# Tuning a minibinder to a mixed surface on an MmcQ/YjbR protein

How do you cover a greasy patch when charged and polar side chains surround it? That is the problem posed by this site on an MmcQ/YjbR family DNA-binding protein from an unclassified Mumia, where valines, methionine, isoleucine and phenylalanine lie among lysines, arginines and glutamines. Every structure and every effect on binding here comes from computational prediction, not measurement.

Target sequence: MAVIDDVRSLGSELERSYEVYVRGRLKFRVKQIVYVAFSLDERVMGFGFPKEERAGLVASAPNTFHLPSESDMRFSWVHADLAALDPREARELVVDAWRMVVPQKVSRAYDLIHPHGPG

Starting binder, 92 residues: MPFYGLAAKLLKKASPETFDNERLVKVYNEFRKNGFSEEESLEGVKYVMIVIKERIYKEWGGPYLPQYKDAIEELKEMSVSEFKEKYEELVQ

Each round makes two replacements in the running best, initially the starting binder. Because they arrive together, neither can take sole credit or blame.

## Helix 4 and its neighbours

We begin with Tyr68Phe/Glu77His. Binder Tyr68 lies against target Lys31, Ile33 and Val101 and hydrogen-bonds to the Val101 backbone, while Glu77 forms a salt bridge with target Arg74. The call: predicted binding is sharply down. Phenylalanine keeps the packing but lacks the hydroxyl, and histidine finds no lasting partner. The lost polar contacts may contribute.

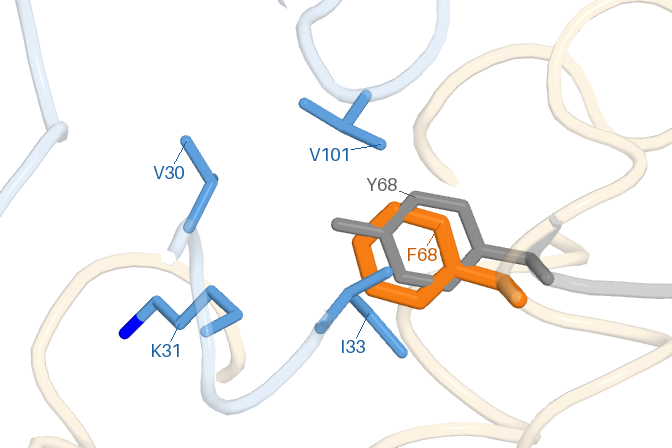
Tyr68Phe beside target Val30, Lys31, Ile33 and Val101, with the old side chain gray, the new one orange and target residues blue. Here and below, any dashes link polar atoms that lie close in one sampled model; the description keeps to bonds found in a majority of the models.

Next comes Leu65Arg/Pro66Lys. The binder's loop residue Leu65 rests on target Met100 and Val101, and Pro66, opening helix 4, meets target Ser76 and Met100. The variant is predicted to bind much worse. It has no reliable placement on the target, plausibly because two long cations suit this largely nonpolar patch poorly.

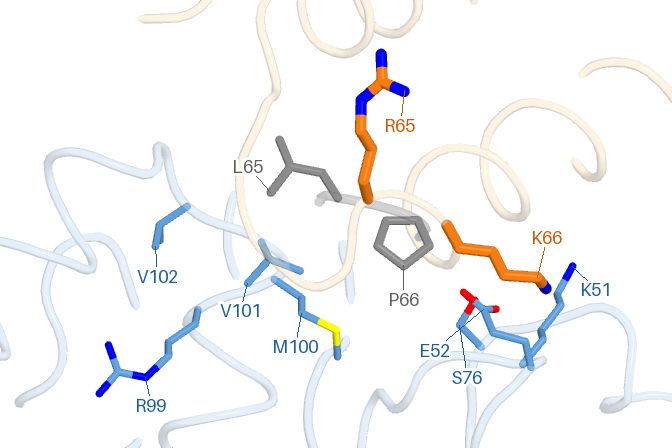
Leu65Arg/Pro66Lys laid onto the earlier pose, near target Ser76, Met100 and Val101.

Gly61Lys/Glu77Asp changes a binder loop glycine with no stable target contact and shortens the partner of target Arg74. The computed verdict is strongly unfavorable. Lys61 gains no partner and Asp77 keeps the bridge, while contacts shift elsewhere. Local contacts do not explain the drop, though lysine may restrict a loop that needs glycine's flexibility.

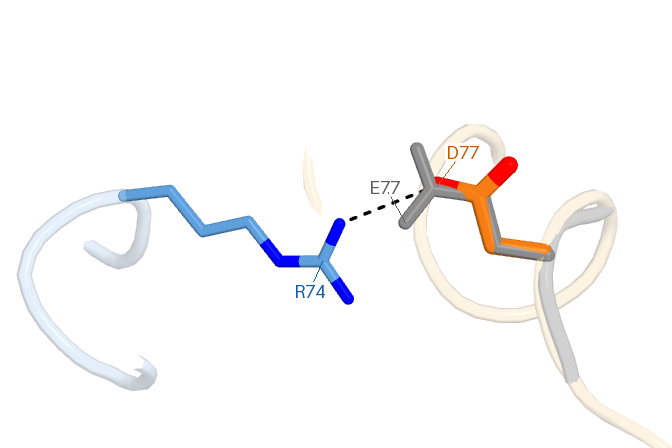
Glu77Asp beside target Arg74, with the old binder laid onto the new pose.

In Lys53His/Glu74Met, the outgoing helix 3 lysine hydrogen-bonds to target Gln32, and the helix 4 glutamate leans on target Phe75. The complex is predicted to bind far more tightly, and this variant becomes the running best. His53 packs against Gln32, joined by binder Phe19 and Met49, while Met74 covers Phe75. Methionine probably suits an aromatic face better than a carboxylate does, and histidine may help enclose Gln32. Binder Tyr68 loses its hydrogen bond here, so that bond appears dispensable.

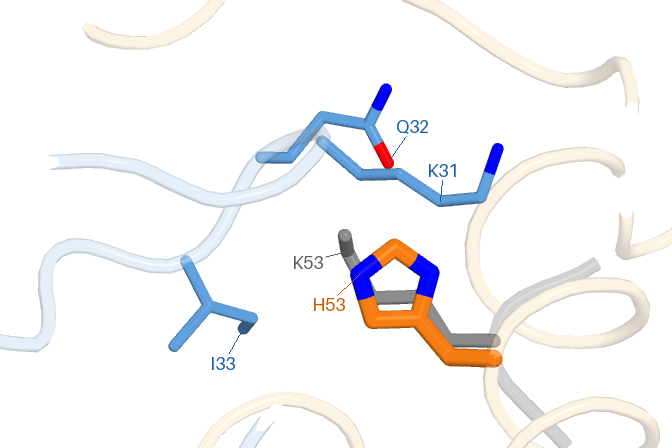
Lys53His beside target Lys31, Gln32 and Ile33.

Arg32Lys/Met74Lys alters a binder helix 2 arginine with no persistent target contact, along with the methionine on target Phe75. Here predicted binding falls steeply. Lys32 also lacks a partner, and Lys74 still reaches Phe75 but brings a positive charge near target Arg74. Having seen an acid, a base and methionine here, we can infer a preference for an uncharged side chain.

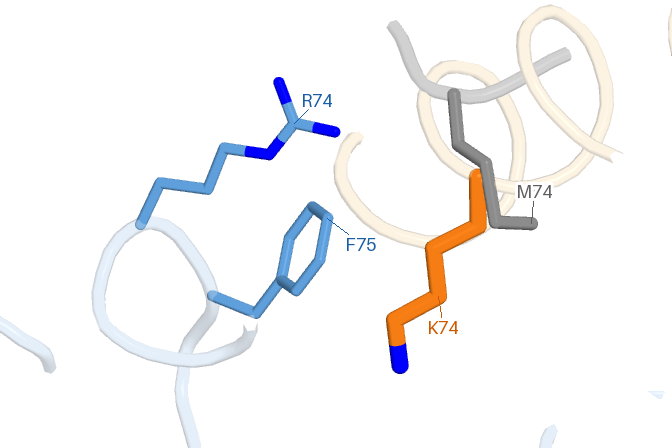
Met74Lys beside target Arg74 and Phe75.

Leu65Glu/Gln67Ile takes the binder's leucine off target Met100 and Val101 and replaces a helix 4 glutamine that touches target Ile33 and hydrogen-bonds to the backbone of target Val34. This variant is expected to bind much worse. Glu65 leaves the patch, and Ile67 contacts Ile33 and Met100 but has no side-chain group for the hydrogen bond. Each position seems to receive the opposite of the chemistry it needs.

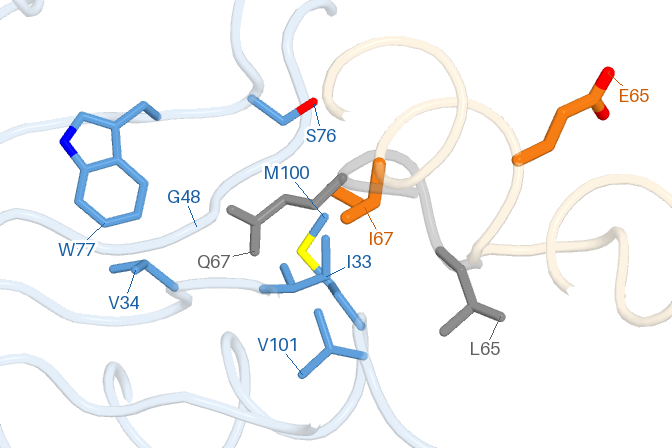
Gln67Ile and Leu65Glu near target Ile33, Val34, Met100 and Val101.

## Helix 5 and the nonpolar patch

Tyr68Val/Leu90Val shrinks two binder residues: the tyrosine on target Ile33 and Val101, and a helix 5 leucine on target Gln32. The prediction is strongly unfavorable, with no dependable binding mode. Valine is short and less suited to helices, so it may both leave gaps and unsettle the fold.

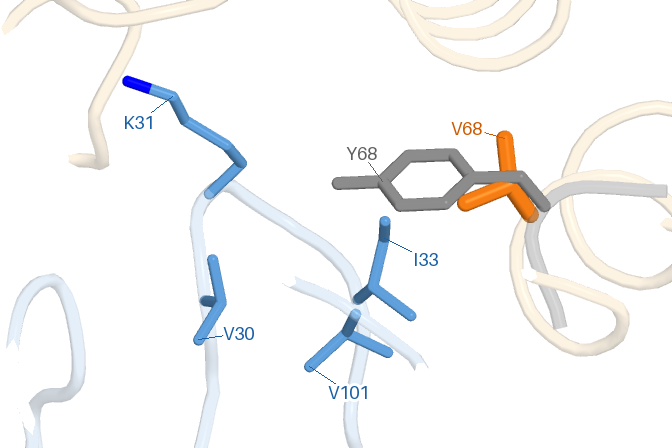
Tyr68Val near target Val30, Lys31, Ile33 and Val101.

Glu77Ser/Glu89Pro replaces two binder acids. Glu77 pairs with target Arg74, and Glu89, in helix 5, pairs with target Lys27 while touching Val22. The modelled complex binds far less tightly than the running best. Neither new residue holds a target contact. Losing two salt bridges is a likely cost, and proline may also distort the helix.

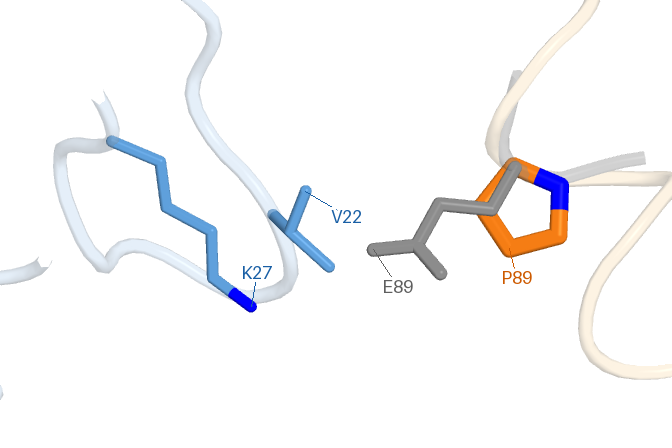
Glu89Pro beside target Val22 and Lys27.

Leu65Phe/Gln92Leu enlarges the binder residue on target Met100 and Val101 and changes a terminal glutamine that only grazes target Tyr21. The call is a large fall in predicted binding. Phe65 extends to target Val102 and Pro103, but Leu92 makes no lasting contact, binder Tyr68 leaves Val101, and the Glu89 bridge to target Lys27 disappears. A larger side chain may gain surface while displacing its neighbours.

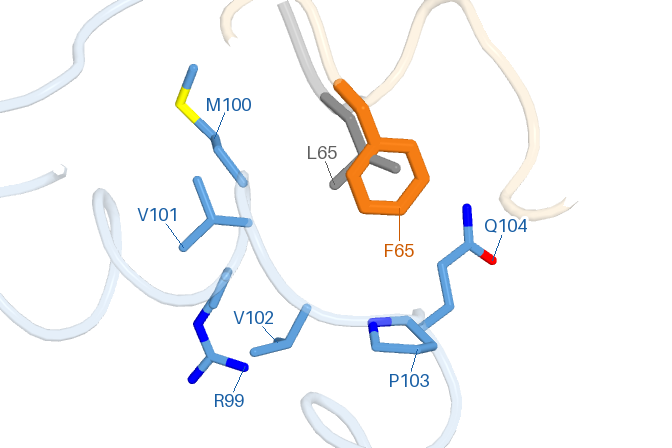
Leu65Phe against the target stretch from Arg99 to Gln104.

## Around target Lys31 and the charged rim

Glu17Asp/Ile56Leu is a conservative pair. Binder loop residue Glu17 bridges to target Arg16 and bonds through its backbone to target Lys31, which Ile56 touches from helix 3. The variant is predicted to bind much worse. Both new residues keep those contacts, although binder Phe19 stops packing against target Gln32. The contacts offer little explanation for so large a change.

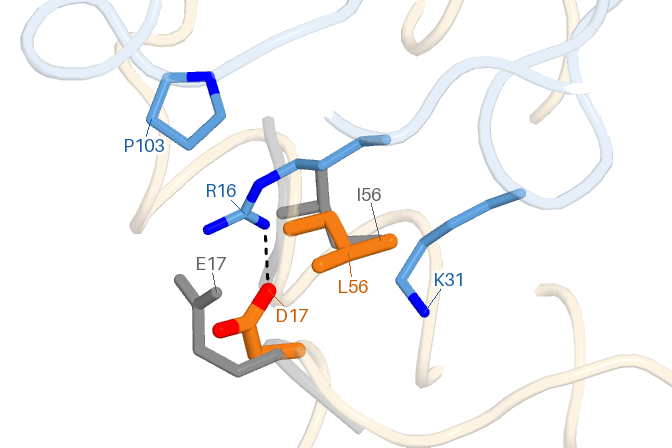
Glu17Asp and Ile56Leu near target Arg16, Lys31 and Pro103.

Asp70Thr/Ala71Glu returns to helix 4. Binder Asp70 bridges to target Lys51, touches Phe75 and hydrogen-bonds to both the side chain and backbone of Ser76, while Ala71 brushes target Ile33. The computed effect is unfavorable. Thr70 keeps Phe75 and one bond to Ser76 but loses the backbone bond and the bridge. Glu71 lies against Ile33, where an acid is unlikely to make up the loss.

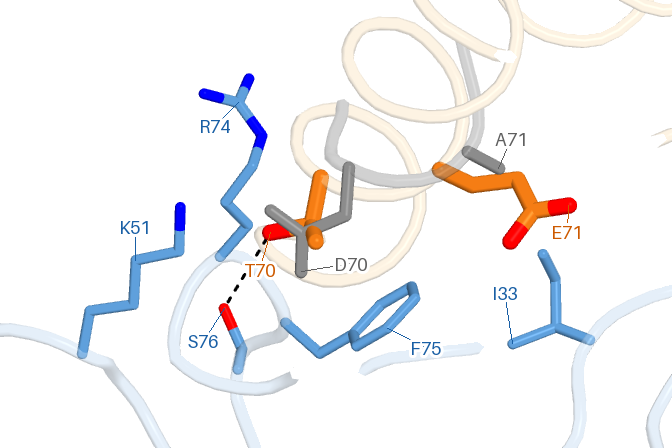
Asp70Thr and Ala71Glu among target Ile33, Lys51, Arg74, Phe75 and Ser76.

Pro16Gly/Glu89Asp changes a binder loop proline whose backbone bonds to target Lys31, and shortens the acid that meets target Val22 and Lys27. The complex is expected to be much weaker than the running best. Gly16 keeps the backbone bond, while Asp89 gives up both partners for target Arg29. Glycine may loosen the loop, and charge alone may not substitute for glutamate's reach.

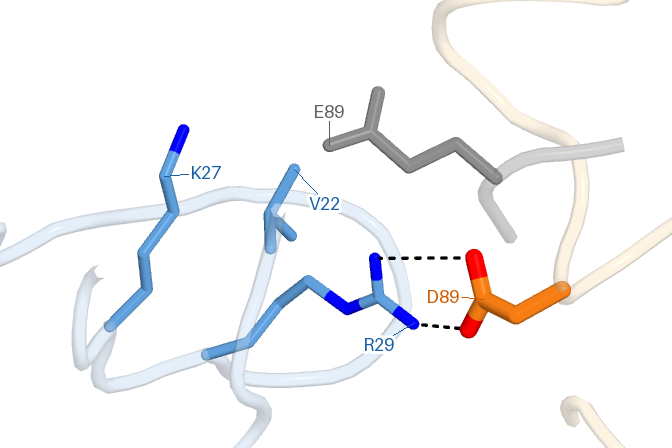
Glu89Asp near target Val22, Lys27 and Arg29.

Leu24Glu/Glu89Val replaces a binder helix 2 leucine that skims target Gln32, plus the same acid at target Val22 and Lys27. Predicted binding is sharply down. Glu24 gains a hydrogen bond to Gln32, but binder Met49 and Leu90 lose their hold on that residue, and Val89 finds no partner. One new bond probably cannot repay the lost packing and salt bridge.

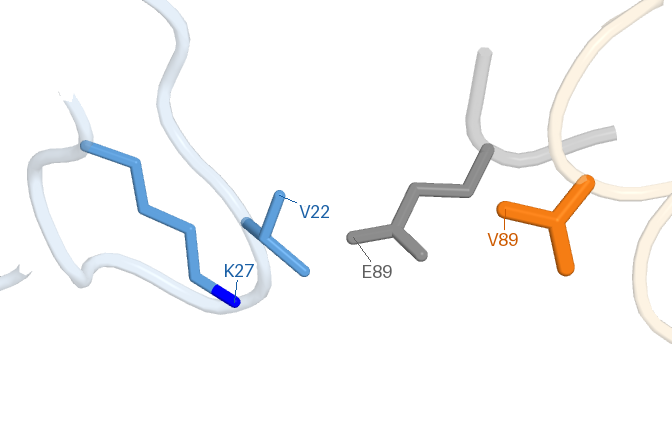
Glu89Val beside target Val22 and Lys27.

## Helix 3 and the contact loops

Ile52Met/Tyr64Leu changes a binder helix 3 residue with no stable target contact and a loop tyrosine that lightly touches target Met100 and Gln104. The variant is predicted to bind better and becomes the running best. Leu64 settles against Gln104, Met52 still has no target partner, and binder Tyr68 loses contact with target Val101. The smaller leucine may fit this edge more neatly, or methionine may help indirectly through the binder's own packing.

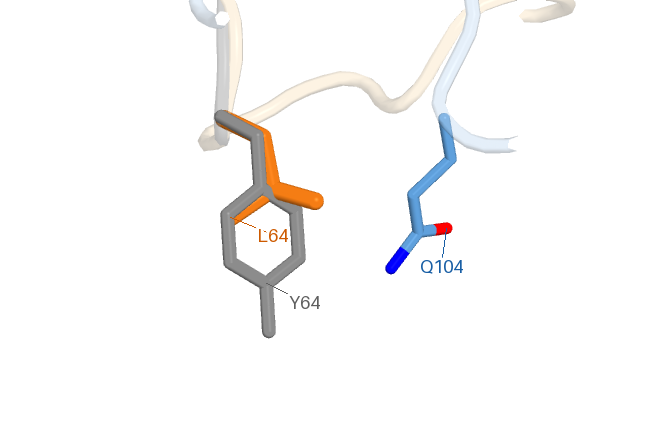
Tyr64Leu beside target Gln104.

Ile56Leu/Ala71Ile revisits the binder's isoleucine on target Lys31 and its alanine near target Ile33. The computed call is strongly unfavorable. Leu56 keeps Lys31 and Ile71 packs against Ile33, but binder Phe19 loses its contacts with target Gln32, and Asn21 its bond to target Tyr18. Both larger residues tried at position 71 accompany a loss, so crowding is possible, although Leu56 has also appeared in another losing pair.

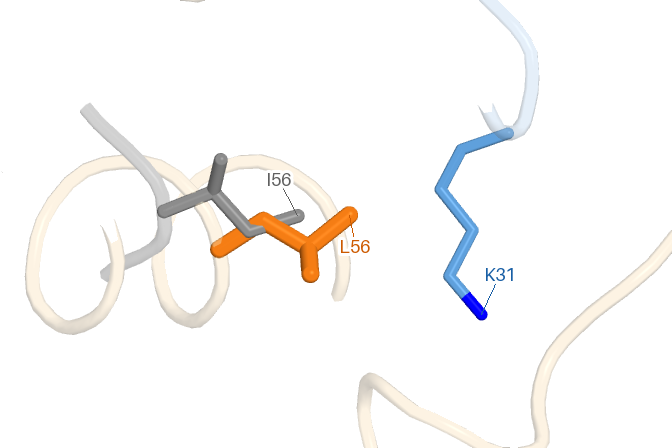
Ile56Leu beside target Lys31.

In Phe19Leu/Leu65Met, the binder's loop phenylalanine covers target Gln32 and bonds through its backbone to Lys31 and Gln32, while the leucine sits on target Met100 and Val101. The modelled complex binds far less tightly than the running best. Leu19 keeps only the Lys31 bond, and Met65 adds target Val102 to its contacts. This suggests that both positions need a particular shape as well as nonpolar character.

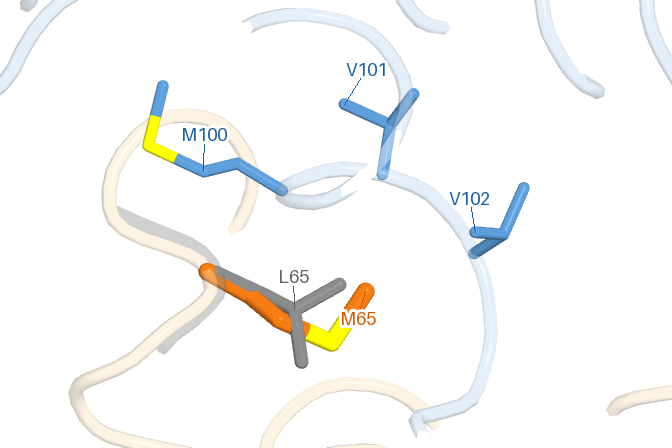
Leu65Met against target Met100, Val101 and Val102.

Phe19Tyr/Tyr68Asp adds a hydroxyl to the binder ring on target Gln32 and puts an acid in place of the ring on target Ile33. The call: predicted binding drops steeply. No convincing pose emerges. A charge against isoleucine is a likely difficulty, though the added hydroxyl could also interfere.

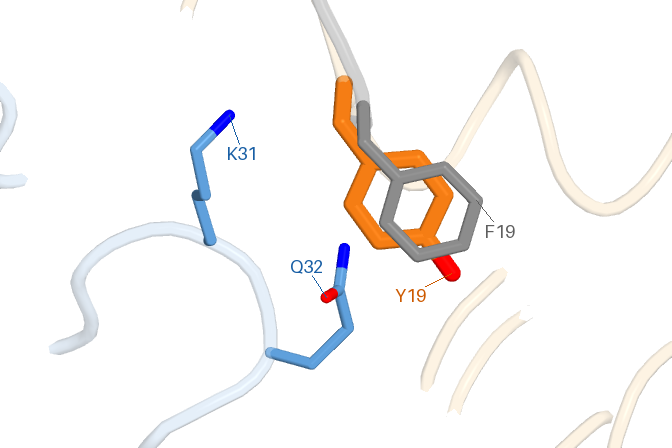
Phe19Tyr laid onto the earlier pose, beside target Lys31 and Gln32.

Pro66Gln/Tyr68Ile replaces the binder's proline on target Ser76 and Met100 and its tyrosine on target Ile33. The variant is expected to bind much worse, and its placement is again uncertain. Proline may set the start of helix 4, and isoleucine may not fill the tyrosine's space. Even phenylalanine belonged to a losing pair at position 68, so a ring alone may not suffice.

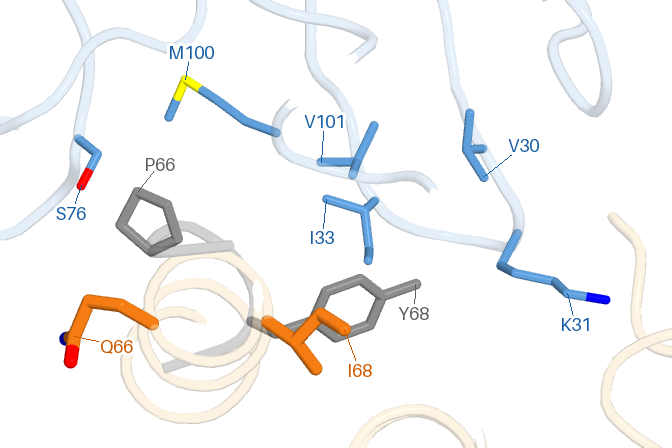
Tyr68Ile and Pro66Gln near target Ile33, Ser76, Met100 and Val101.

Met49Phe/Glu73Ala changes the binder's helix 3 methionine on target Gln32 and a helix 4 glutamate at the fringe of target Arg74. The prediction is strongly unfavorable. Phe49 still meets Gln32, but binder Phe19 no longer packs there. Ala73 remains marginal, and binder Met74 gains contact with Arg74. A rigid ring may crowd the Gln32 cluster, and removing an acid may weaken attraction to the basic rim.

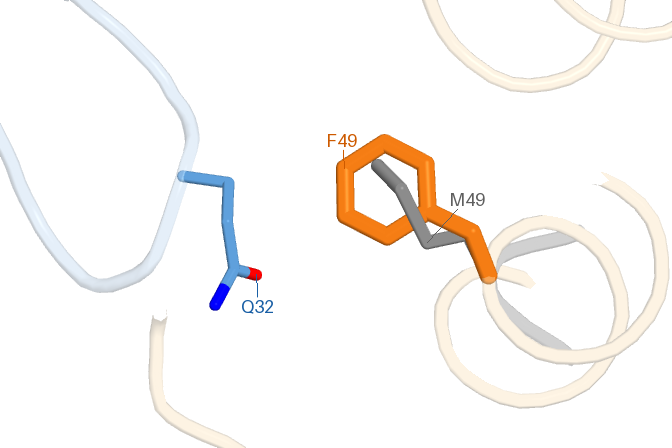
Met49Phe beside target Gln32.

## What this target wants from a binder

The best design overall carries Ile52Met/Lys53His/Tyr64Leu/Glu74Met. It has a confidently modelled interface and is predicted to bind far better than the starting binder.

Final sequence: MPFYGLAAKLLKKASPETFDNERLVKVYNEFRKNGFSEEESLEGVKYVMIVMHERIYKEWGGPLLPQYKDAIEMLKEMSVSEFKEKYEELVQ

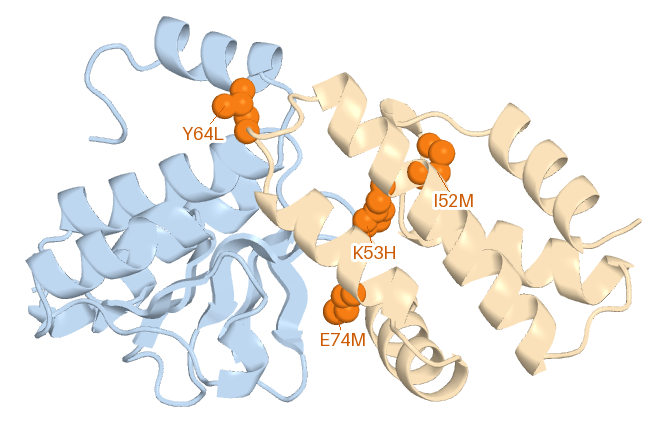
The final complex, with the target pale blue, the binder pale orange and side chains that differ from the start as orange spheres.

The predictions favor enclosing target Gln32 with binder Phe19, Met49, His53 and Leu90, while Asn21 hydrogen-bonds to it and to target Tyr18. The binder's backbone at positions 16, 17 and 19 holds target Lys31, supported by packing from Ile56 and Trp60.

Over target residues 100 to 104, they favor well-fitted nonpolar side chains: binder Trp60, Leu64, Leu65 and Pro66. Along helix 4, they favor tyrosine at 68 against target Ile33, glutamine at 67 for the target Val34 backbone, and uncharged methionine at 74 on target Phe75. The basic rim is best met by acids of the existing lengths: binder Glu17 for target Arg16, Asp70 for Lys51 and Ser76, Glu77 for Arg74, and Glu89 for Arg23 and Lys27.

The predictions argue against charges on the nonpolar patch, shortened or missing acids, loss of the binder's prolines at 16 and 66, and extra bulk at 49, 65 or 71. These preferences are inferred from paired replacements, but one lesson recurs: an added contact is no guarantee of better predicted binding, especially when neighbouring contacts give way.